# Designing a nanobody against the antitoxin HigA

The target is the antitoxin HigA from Haemophilus influenzae.

Target sequence: MEKLEFISLENLKQDLIAQDPTFETRLVVHKQQQAIVQQLKADRLAKQLTQQDIANLTGIKTQNISRLERGMVIPKADTLIRYAQALGGTFQYVPA

Starting nanobody, numbered sequentially rather than by an antibody scheme: EVQLVESGGGLVQAGGSLRLSCVASGIISSLNTMAWYRQPPGNERDWVATILGDTLNYADSVKGRFTVSRDNAKNTLYLQMNSLEPEDTATYYCWDAARSIWGQGTLVTVSS

Predicted structure:
Amino acid sequence: MEKLEFISLENLKQDLIAQDPTFETRLVVHKQQQAIVQQLKADRLAKQLTQQDIANLTGIKTQNISRLERGMVIPKADTLIRYAQALGGTFQYVPA
Amino acid sequence: EVQLVESGGGLVQAGGSLRLSCVASGIISSLNTMAWYRQPPGNERDWVATILGDTLNYADSVKGRFTVSRDNAKNTLYLQMNSLEPEDTATYYCWDAARSIWGQGTLVTVSS
């Protein structure tokens, strides 16, 4: 007889960490990358810029700006730096 | 506060040249992220060219004919327009992307 089993998201995460010790690090990196992208998107929107405006400023295709903002691609450092430059910003390492 | 003022527009015959200037007033340490746009009569605004740090990007329609440059000492962005065609007729705007500021525009008319 099949038993219906409910697995919480936290339990699934712990199972994946046990199977692959790099998983937790990869998840943290992914969340940080998406947080950076969402900050860039928020600044774009605050400046009333379209994705096409970013594309024109950076030379990145509009489709790739869209995929980046929707979390559909792993952001490359070059892409993030050029996006930030288009907004008049920079990236900075802040030591502890 | 930063303001952008374009100048250098006018009437020119096809094949001619014009140089547009965009002077930034106020406190600006650099013109690192600037663009030129144009709006042909009765049409939407079109992107023309971008300066992003030391990188220049141009719309395909103007590559090889238009050149962007800047003079940070004068707080001025330039657009050199050569081999002008009637299709280049538009109001030209400079834009500071970082501050989301547009200039007032300068009219360029290219007659055949």
């Amino acid at each position: 007889m099949e038993k219906l089993e409910f697995i919480s998201l936290e339990n699934l995460k712990q199972d994946l960490i046990a199977q692959d010790p790099t998983f937790e690090t990869r998840l943290v990196v992914h969340k940080q990358q998406q947080a950076i992208v969402q900050q860039l998107k928020a600044d774009r929107l605050a400046k009333q810029l379209t994705q096409q405006d970013i594309a024109n400023l950076t030379g990145i295709k509009t489709q790739n700006i869209s995929r980046l903002e929707r979390g559909m691609v792993i952001p490359k450092a070059d892409t993030l730096i050029r996006y930030a430059q288009a907004l008049g910003g920079t990236f900075q390492y802040v030591p502890a | 506060e930063v303001q952008l003022v374009e100048s250098g527009g006018g009437l020119v015959q096809a094949g001619g040249s014009l140089r547009l200037s965009c002077v930034a007033s106020g406190i600006i340490s650099s013109l690192n992220t600037m663009a030129w746009y144009r709006q042909p009569p009765g049409n939407e605004r079109d992107w023309v060219a971008t300066i992003l740090g030391d990188t220049l990007n141009y719309a395909d329609s103007v590559k090889g004919r238009f050149t962007v440059s800047r003079d940070n000492a004068k707080n001025t962005l330039y657009l050199q327009m050569n081999s002008l065609e009637p299709e280049d007729t538009a109001t030209y705007y400079c834009w500071d992307a970082a501050r989301s500021i547009w200039g007032q525009g300068t009219l360029v008319t290219v007659s055949s």

All structures and outcomes here are computed predictions, plausible but untested by experiment.

1. What happens when T33I+A98N puts a hydrophobic side chain in the binder's CDR1 and an amide in its CDR3? The pair is predicted to weaken binding. Neither the starting nanobody nor this variant can be placed reliably on the target, so no contact explains the loss. The starting sequence remains the working design, on which the next round builds.

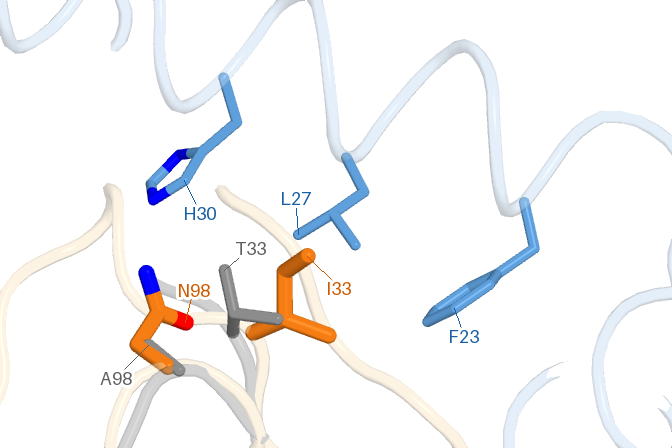
T33I+A98N near target Phe23, Leu27 and His30, with the old binder laid onto the new pose, old side chains in gray, new ones in orange and target residues in blue. Only one of the repeated predictions is pictured each time, with dashes for its possible hydrogen bonds; the text follows the consensus of the predictions, so the two can differ.

2. How does the binder fare with A35V+A97G, which enlarges a CDR1 side chain and removes one from CDR3? The modelled interaction gets weaker, and both substitutions are dropped. Glycine may make the loop more flexible, but with the binding mode still uncertain, the cause cannot be traced.

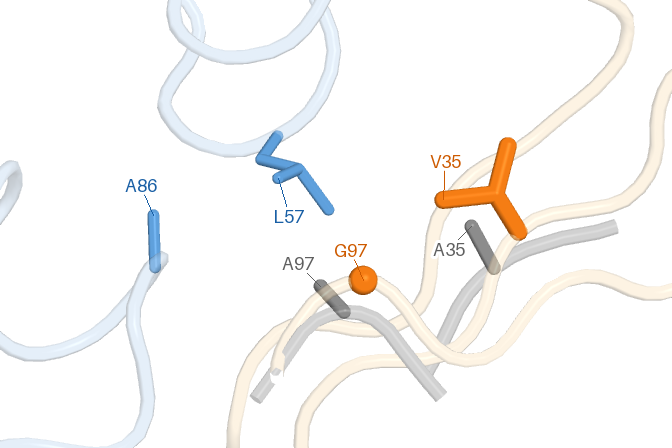
A35V+A97G, shown with target Leu57 and Ala86.

3. What comes of L52K+W95E, which trades hydrophobic residues in CDR2 and CDR3 for charged ones? This variant is inferior by the score and is set aside. Lysine and glutamate are generally costlier to bury than leucine and tryptophan, although there is no dependable pose to show whether that matters here.

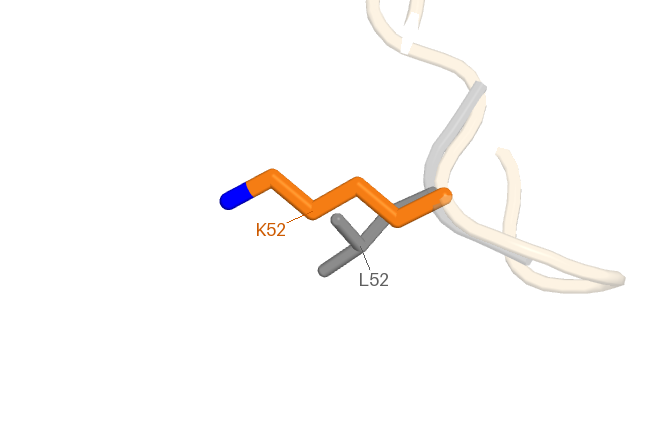
L52K, with the old binder laid onto the new pose and no target residue near enough to draw.

4. Does A98V+S100P, which adds a branched side chain and a proline to CDR3, alter the prediction? The modelled interaction is essentially unchanged. Both residues restrict the shapes a loop can take, yet the nanobody still finds no well-defined place on the target. The working design stays as it is.

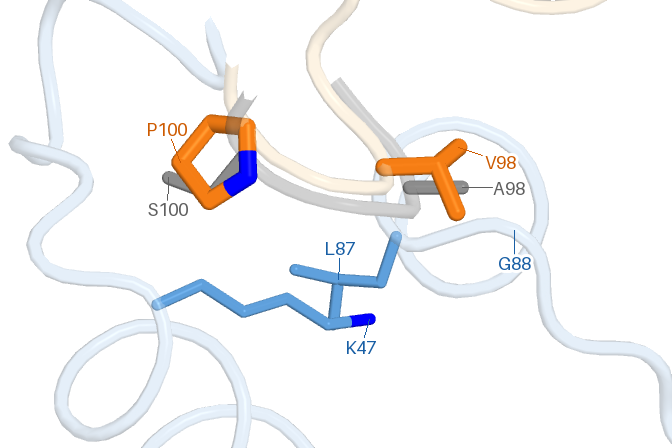
A98V+S100P beside target Lys47, Leu87 and Gly88.

5. What is the effect of T50I, which swaps the hydroxyl of the binder's Thr50 in CDR2 for more hydrocarbon? It is predicted to weaken binding and is not kept. A larger, nonpolar residue may suit this position poorly, but the pose is too uncertain, before and after, to show why.

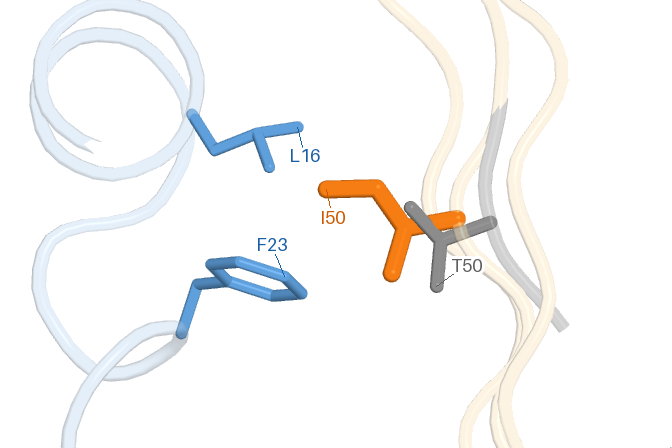
T50I with target Leu16 and Phe23, the old binder overlaid on the new pose.

6. And what of T50S, which keeps that hydroxyl and removes a methyl group? The modelled interaction gets stronger, and T50S enters the working design. A credible pose now appears, in which the binder's Ser50 hydrogen-bonds to the backbone of target Asn56 and rests against target Leu57, both in a helix. Set beside threonine and isoleucine, serine suggests that an unbranched polar side chain lets this helix come close.

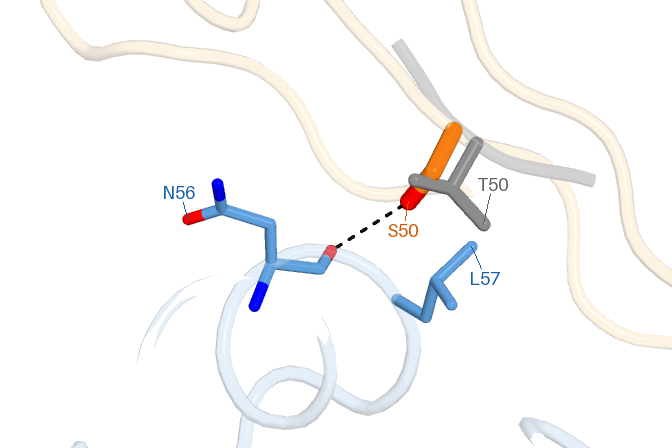
T50S next to target Asn56 and Leu57.

7. What follows from N57R+S100N, which places a long, positive side chain in CDR2 and an amide in CDR3? The pair is superior by the score, and both are carried forward. The binder's Asn57 hydrogen-bonds to the backbone of target Leu57, whereas Arg57 bonds to the backbone of target Asn56 and lies against target Gly59. In CDR3, Ser100 only grazes target Lys47, while Asn100 bonds to its backbone and contacts target Leu49. Elsewhere, the binder's Tyr37 gains a hydrogen bond to target Asn56, and its Thr33 loses contact with target Leu57 and a bond to the backbone of target Gln85. Longer reach plausibly helps, but neither substitution can be credited alone.

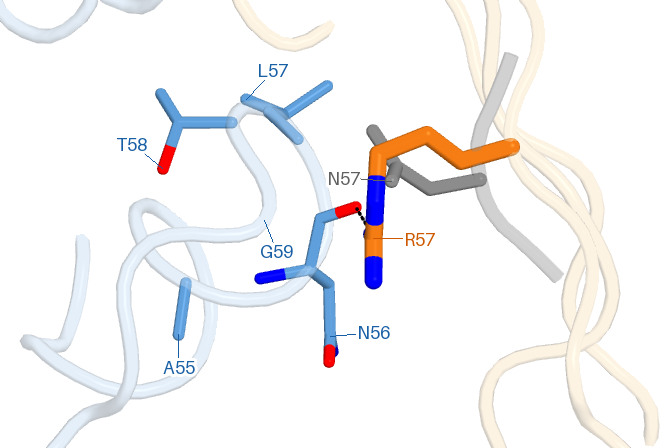
N57R alongside the target stretch from Ala55 to Gly59.

8. How does S50N, an amide in place of the CDR2 hydroxyl, compare? It is about level by the score, so the working design keeps Ser50. Asn50 still leans on target Leu57, and the hydrogen bond moves from the backbone of target Asn56 to that of Leu57. One backbone bond apparently stands in for the other.

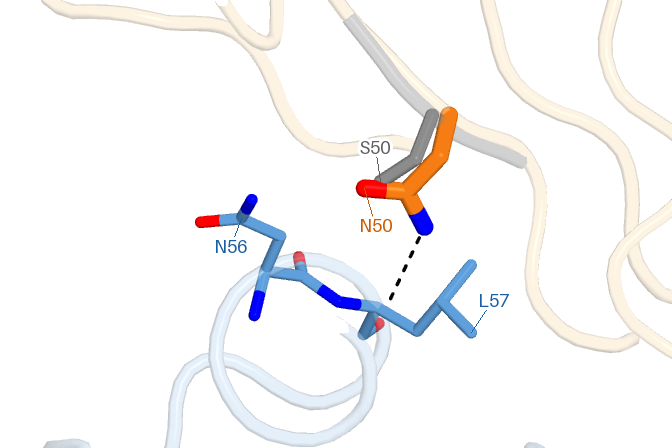
S50N with target Asn56 and Leu57.

9. What does W95Y+A98D do, with a smaller aromatic ring and a negative charge in CDR3? It is predicted to weaken binding and is discarded. The binder's Trp95 lies against target Leu49, Asp53 and Leu57, whereas Tyr95 only brushes target Lys47 and Leu49. Ala98 lightly touches target Lys47, Leu87 and Gly88, and Asp98 retains just the last. The pose shifts: the binder's Tyr37 switches its hydrogen bond from target Asn56 to Asp53, its Asn100 settles against target Lys47, and its Ser50 and Ala97 leave target Leu57. Poorer cover of the leucines is a likely cause, though the two substitutions are not separated.

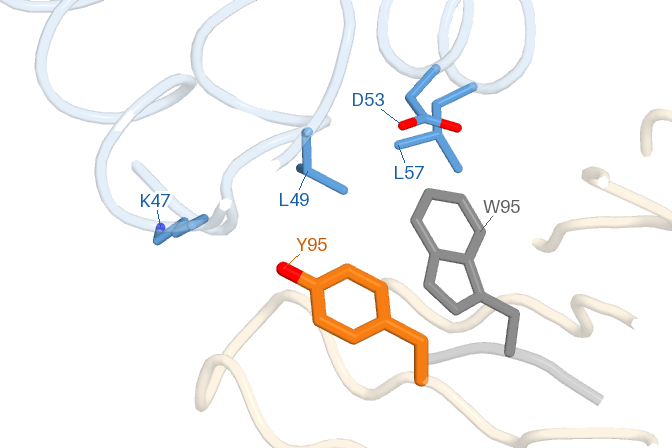
W95Y among target Lys47, Leu49, Asp53 and Leu57.

10. What if S50V gives the CDR2 position a small hydrophobic side chain? The modelled interaction gets much weaker, and Ser50 stays. Serine bonds to the backbone of target Asn56 and touches target Leu57, but with valine there is no longer a trustworthy pose. Valine, isoleucine and threonine all branch at the beta carbon, unlike serine and asparagine. Since threonine has a hydroxyl too, crowding from that branch fits the series better than lost polarity alone.

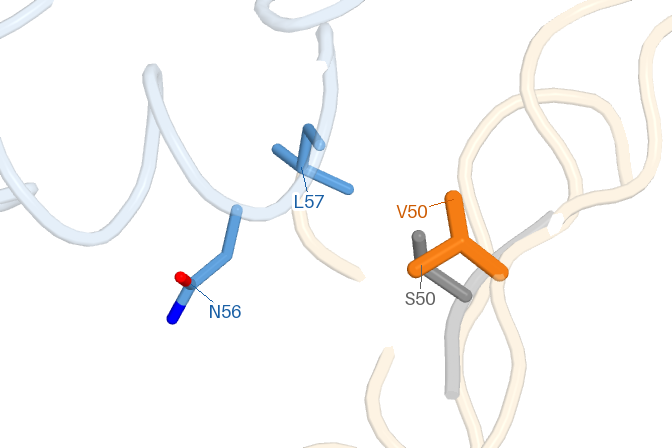
S50V, drawn with target Asn56 and Leu57.

11. How does the design respond to W95D alone, a short acid in place of the CDR3 tryptophan? The result is inferior by the score, and Trp95 is retained. Its broad ring spans target Leu49, Asp53 and Leu57, while Asp95 makes no lasting contact. Aspartate is probably too short and polar to cover the leucines, and target Asp53 may also repel it.

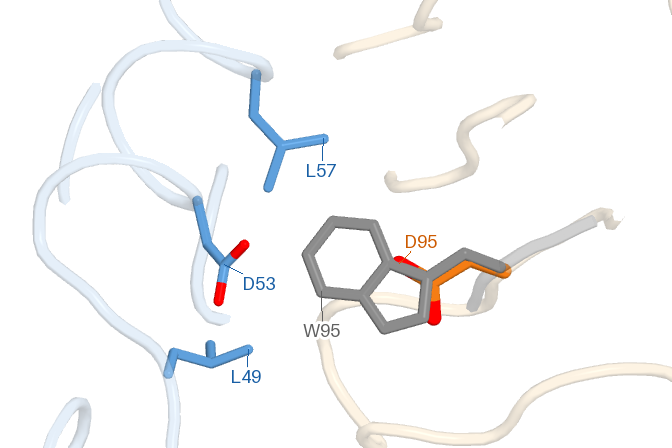
W95D with target Leu49, Asp53 and Leu57.

12. What difference does one added hydroxyl make, through A97S in CDR3? It is predicted to strengthen binding and joins the working design. The binder's Ala97 sits against target Leu57. Ser97 instead contacts target Leu87, hydrogen-bonds to the backbone of target Gly88 and uses its own backbone to bond with target Lys47. Gly88 lies in a loop just past a helix, where backbone groups are often free, which may be why a small polar residue suits the spot.

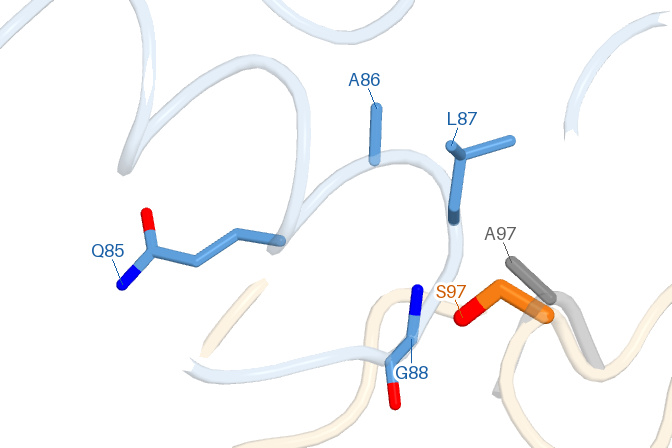
A97S near target Gln85, Ala86, Leu87 and Gly88, with the old binder superimposed on the new pose.

13. What results from L52M+A98F, a flexible side chain in CDR2 together with an aromatic ring in CDR3? The modelled interaction gets stronger, and both substitutions are adopted. The binder's Leu52 contacts target Gln85, and Met52 extends that contact to target Ala86 in the same helix. Phe98 rests on target Gly88, as Ala98 by now does too. Methionine may mould to the helix, and a flat ring may cover more of the backbone at glycine, but their shares of the gain are unknown.

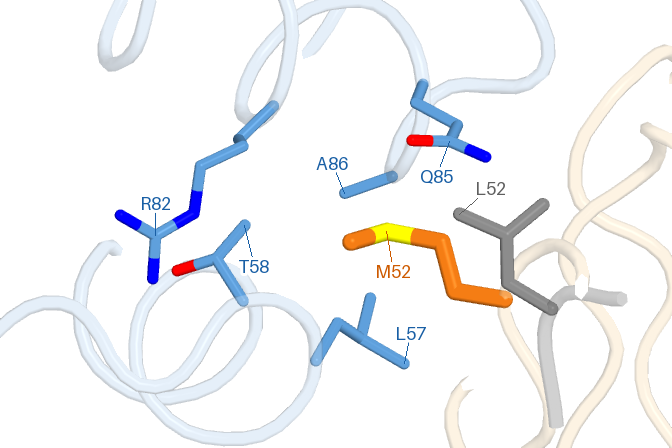
L52M amid target Leu57, Thr58, Arg82, Gln85 and Ala86.

14. What happens when R57E+N100D brings acidic residues into CDR2 and CDR3? The variant is far inferior by the score and is rejected. The binder's Arg57 bonds to the backbone of target Asn56 and lies on target Gly59, whereas Glu57 merely skims that stretch. Asp100 keeps the contact that Asn100 has with target Lys47. The visible loss is thus at binder position 57, where glutamate cannot donate a hydrogen bond to a backbone carbonyl, although Asp100 may contribute as well.

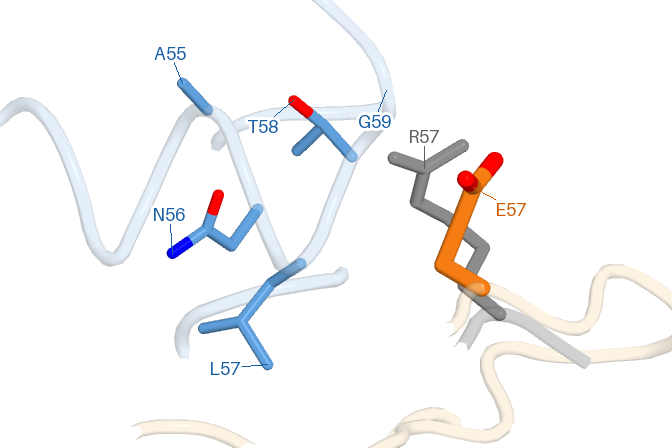
R57E beside target Ala55, Asn56, Leu57, Thr58 and Gly59.

15. How does L31F+W95F fare, with phenylalanine in both CDR1 and CDR3? Binding is predicted to weaken, so neither is kept. The binder's Leu31 grazes target Gln85, and Phe31 has no consistent partner. Phe95 holds target Leu49 but lacks tryptophan's contact with target Leu57. The binder's Arg57 gains contact with target Thr58, and its Ser97 moves a hydrogen bond from the backbone of target Gly88 to that of Ala86. The smaller ring seems unable to bridge the leucines, though Phe31 could share the blame.

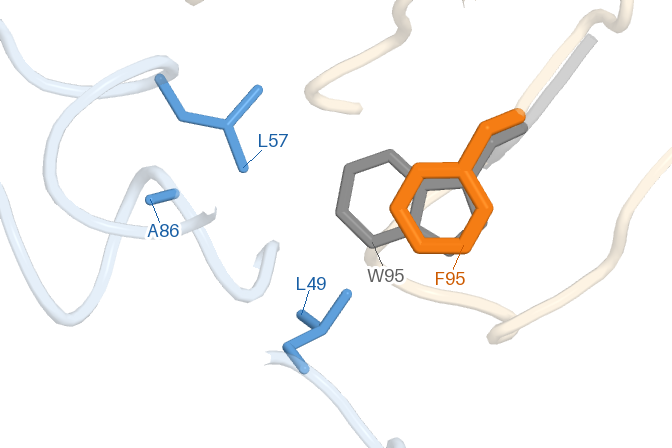
W95F with target Leu49, Leu57 and Ala86.

16. What about W95Y+N100Q, two chemically conservative substitutions in CDR3? The modelled interaction becomes far weaker, and the working design is unchanged. The binder's Trp95 covers target Leu49 and Leu57 and its Asn100 meets target Lys47, but the variant cannot be positioned with any certainty. This agrees with the other losses on replacing Trp95, without revealing how much the longer glutamine costs.

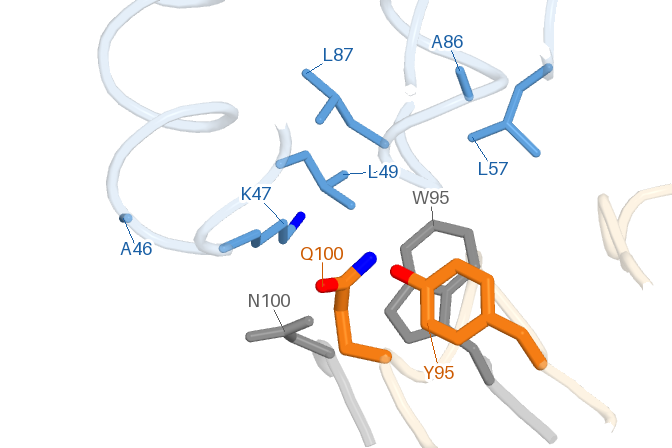
W95Y+N100Q with target Ala46, Lys47, Leu49, Leu57, Ala86 and Leu87.

17. What does N100R achieve, with a long, positively charged side chain in CDR3? It is predicted to weaken binding greatly, and Asn100 stays. Where the asparagine rests against target Lys47, Arg100 forms a salt bridge with target Asp43, and the binder's Ser97 loses its hydrogen bond to the backbone of target Gly88. Accommodating arginine may disturb the loop, suggesting that a new salt bridge need not repay the contacts it displaces.

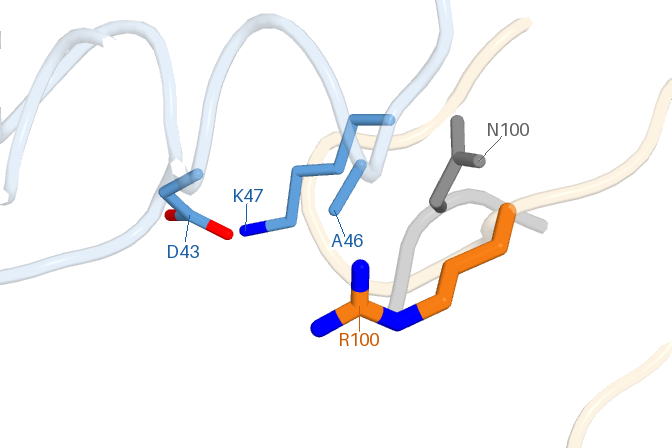
N100R near target Asp43, Ala46 and Lys47.

The best design overall is the one from round 13, which carries T50S+L52M+N57R+A97S+A98F+S100N. It is far superior to the start by the score, and its interface is predicted with confidence.

Final sequence: EVQLVESGGGLVQAGGSLRLSCVASGIISSLNTMAWYRQPPGNERDWVASIMGDTLRYADSVKGRFTVSRDNAKNTLYLQMNSLEPEDTATYYCWDSFRNIWGQGTLVTVSS

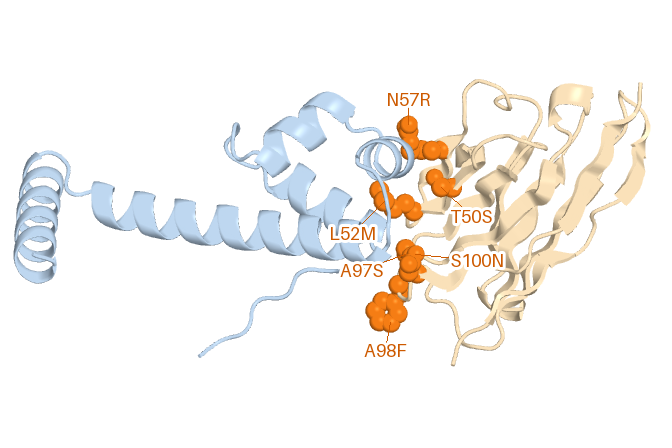
The whole final complex, with the target in pale blue, the binder in pale orange and side chains that differ from the start as orange spheres.

Against this target, the predictions favor a binder that covers the leucines of the site and hydrogen-bonds to the nearby backbone. In CDR3, they favor tryptophan at 95 to bridge target Leu49 and Leu57, and serine at 97 to engage target Lys47, Leu87 and Gly88. Phe98 on target Gly88 and the compact, neutral Asn100 on target Lys47 complete that loop's contacts. In CDR2, they favor a long hydrogen-bond donor, Arg57, for the backbone of target Asn56, and a flexible hydrophobic residue, Met52, against target Gln85 and Ala86. These last four residues each arrive as half of a pair, so their individual value is less certain.

Binder position 50 does best with a small polar residue lacking a beta branch, serine or asparagine, even though Ser50 is not among the main contacts of the final model. Three more original binder residues support that interface: Thr33 in CDR1 bonds to the backbone of target Gln85 and touches target Ala86, while in the framework Tyr37 bonds to target Asp53 and Trp47 lies against target Asn56.

The predictions disfavor beta-branched residues at binder position 50, arginine at 100, acids at 57 and 100 together, and every tested variant that gives up Trp95.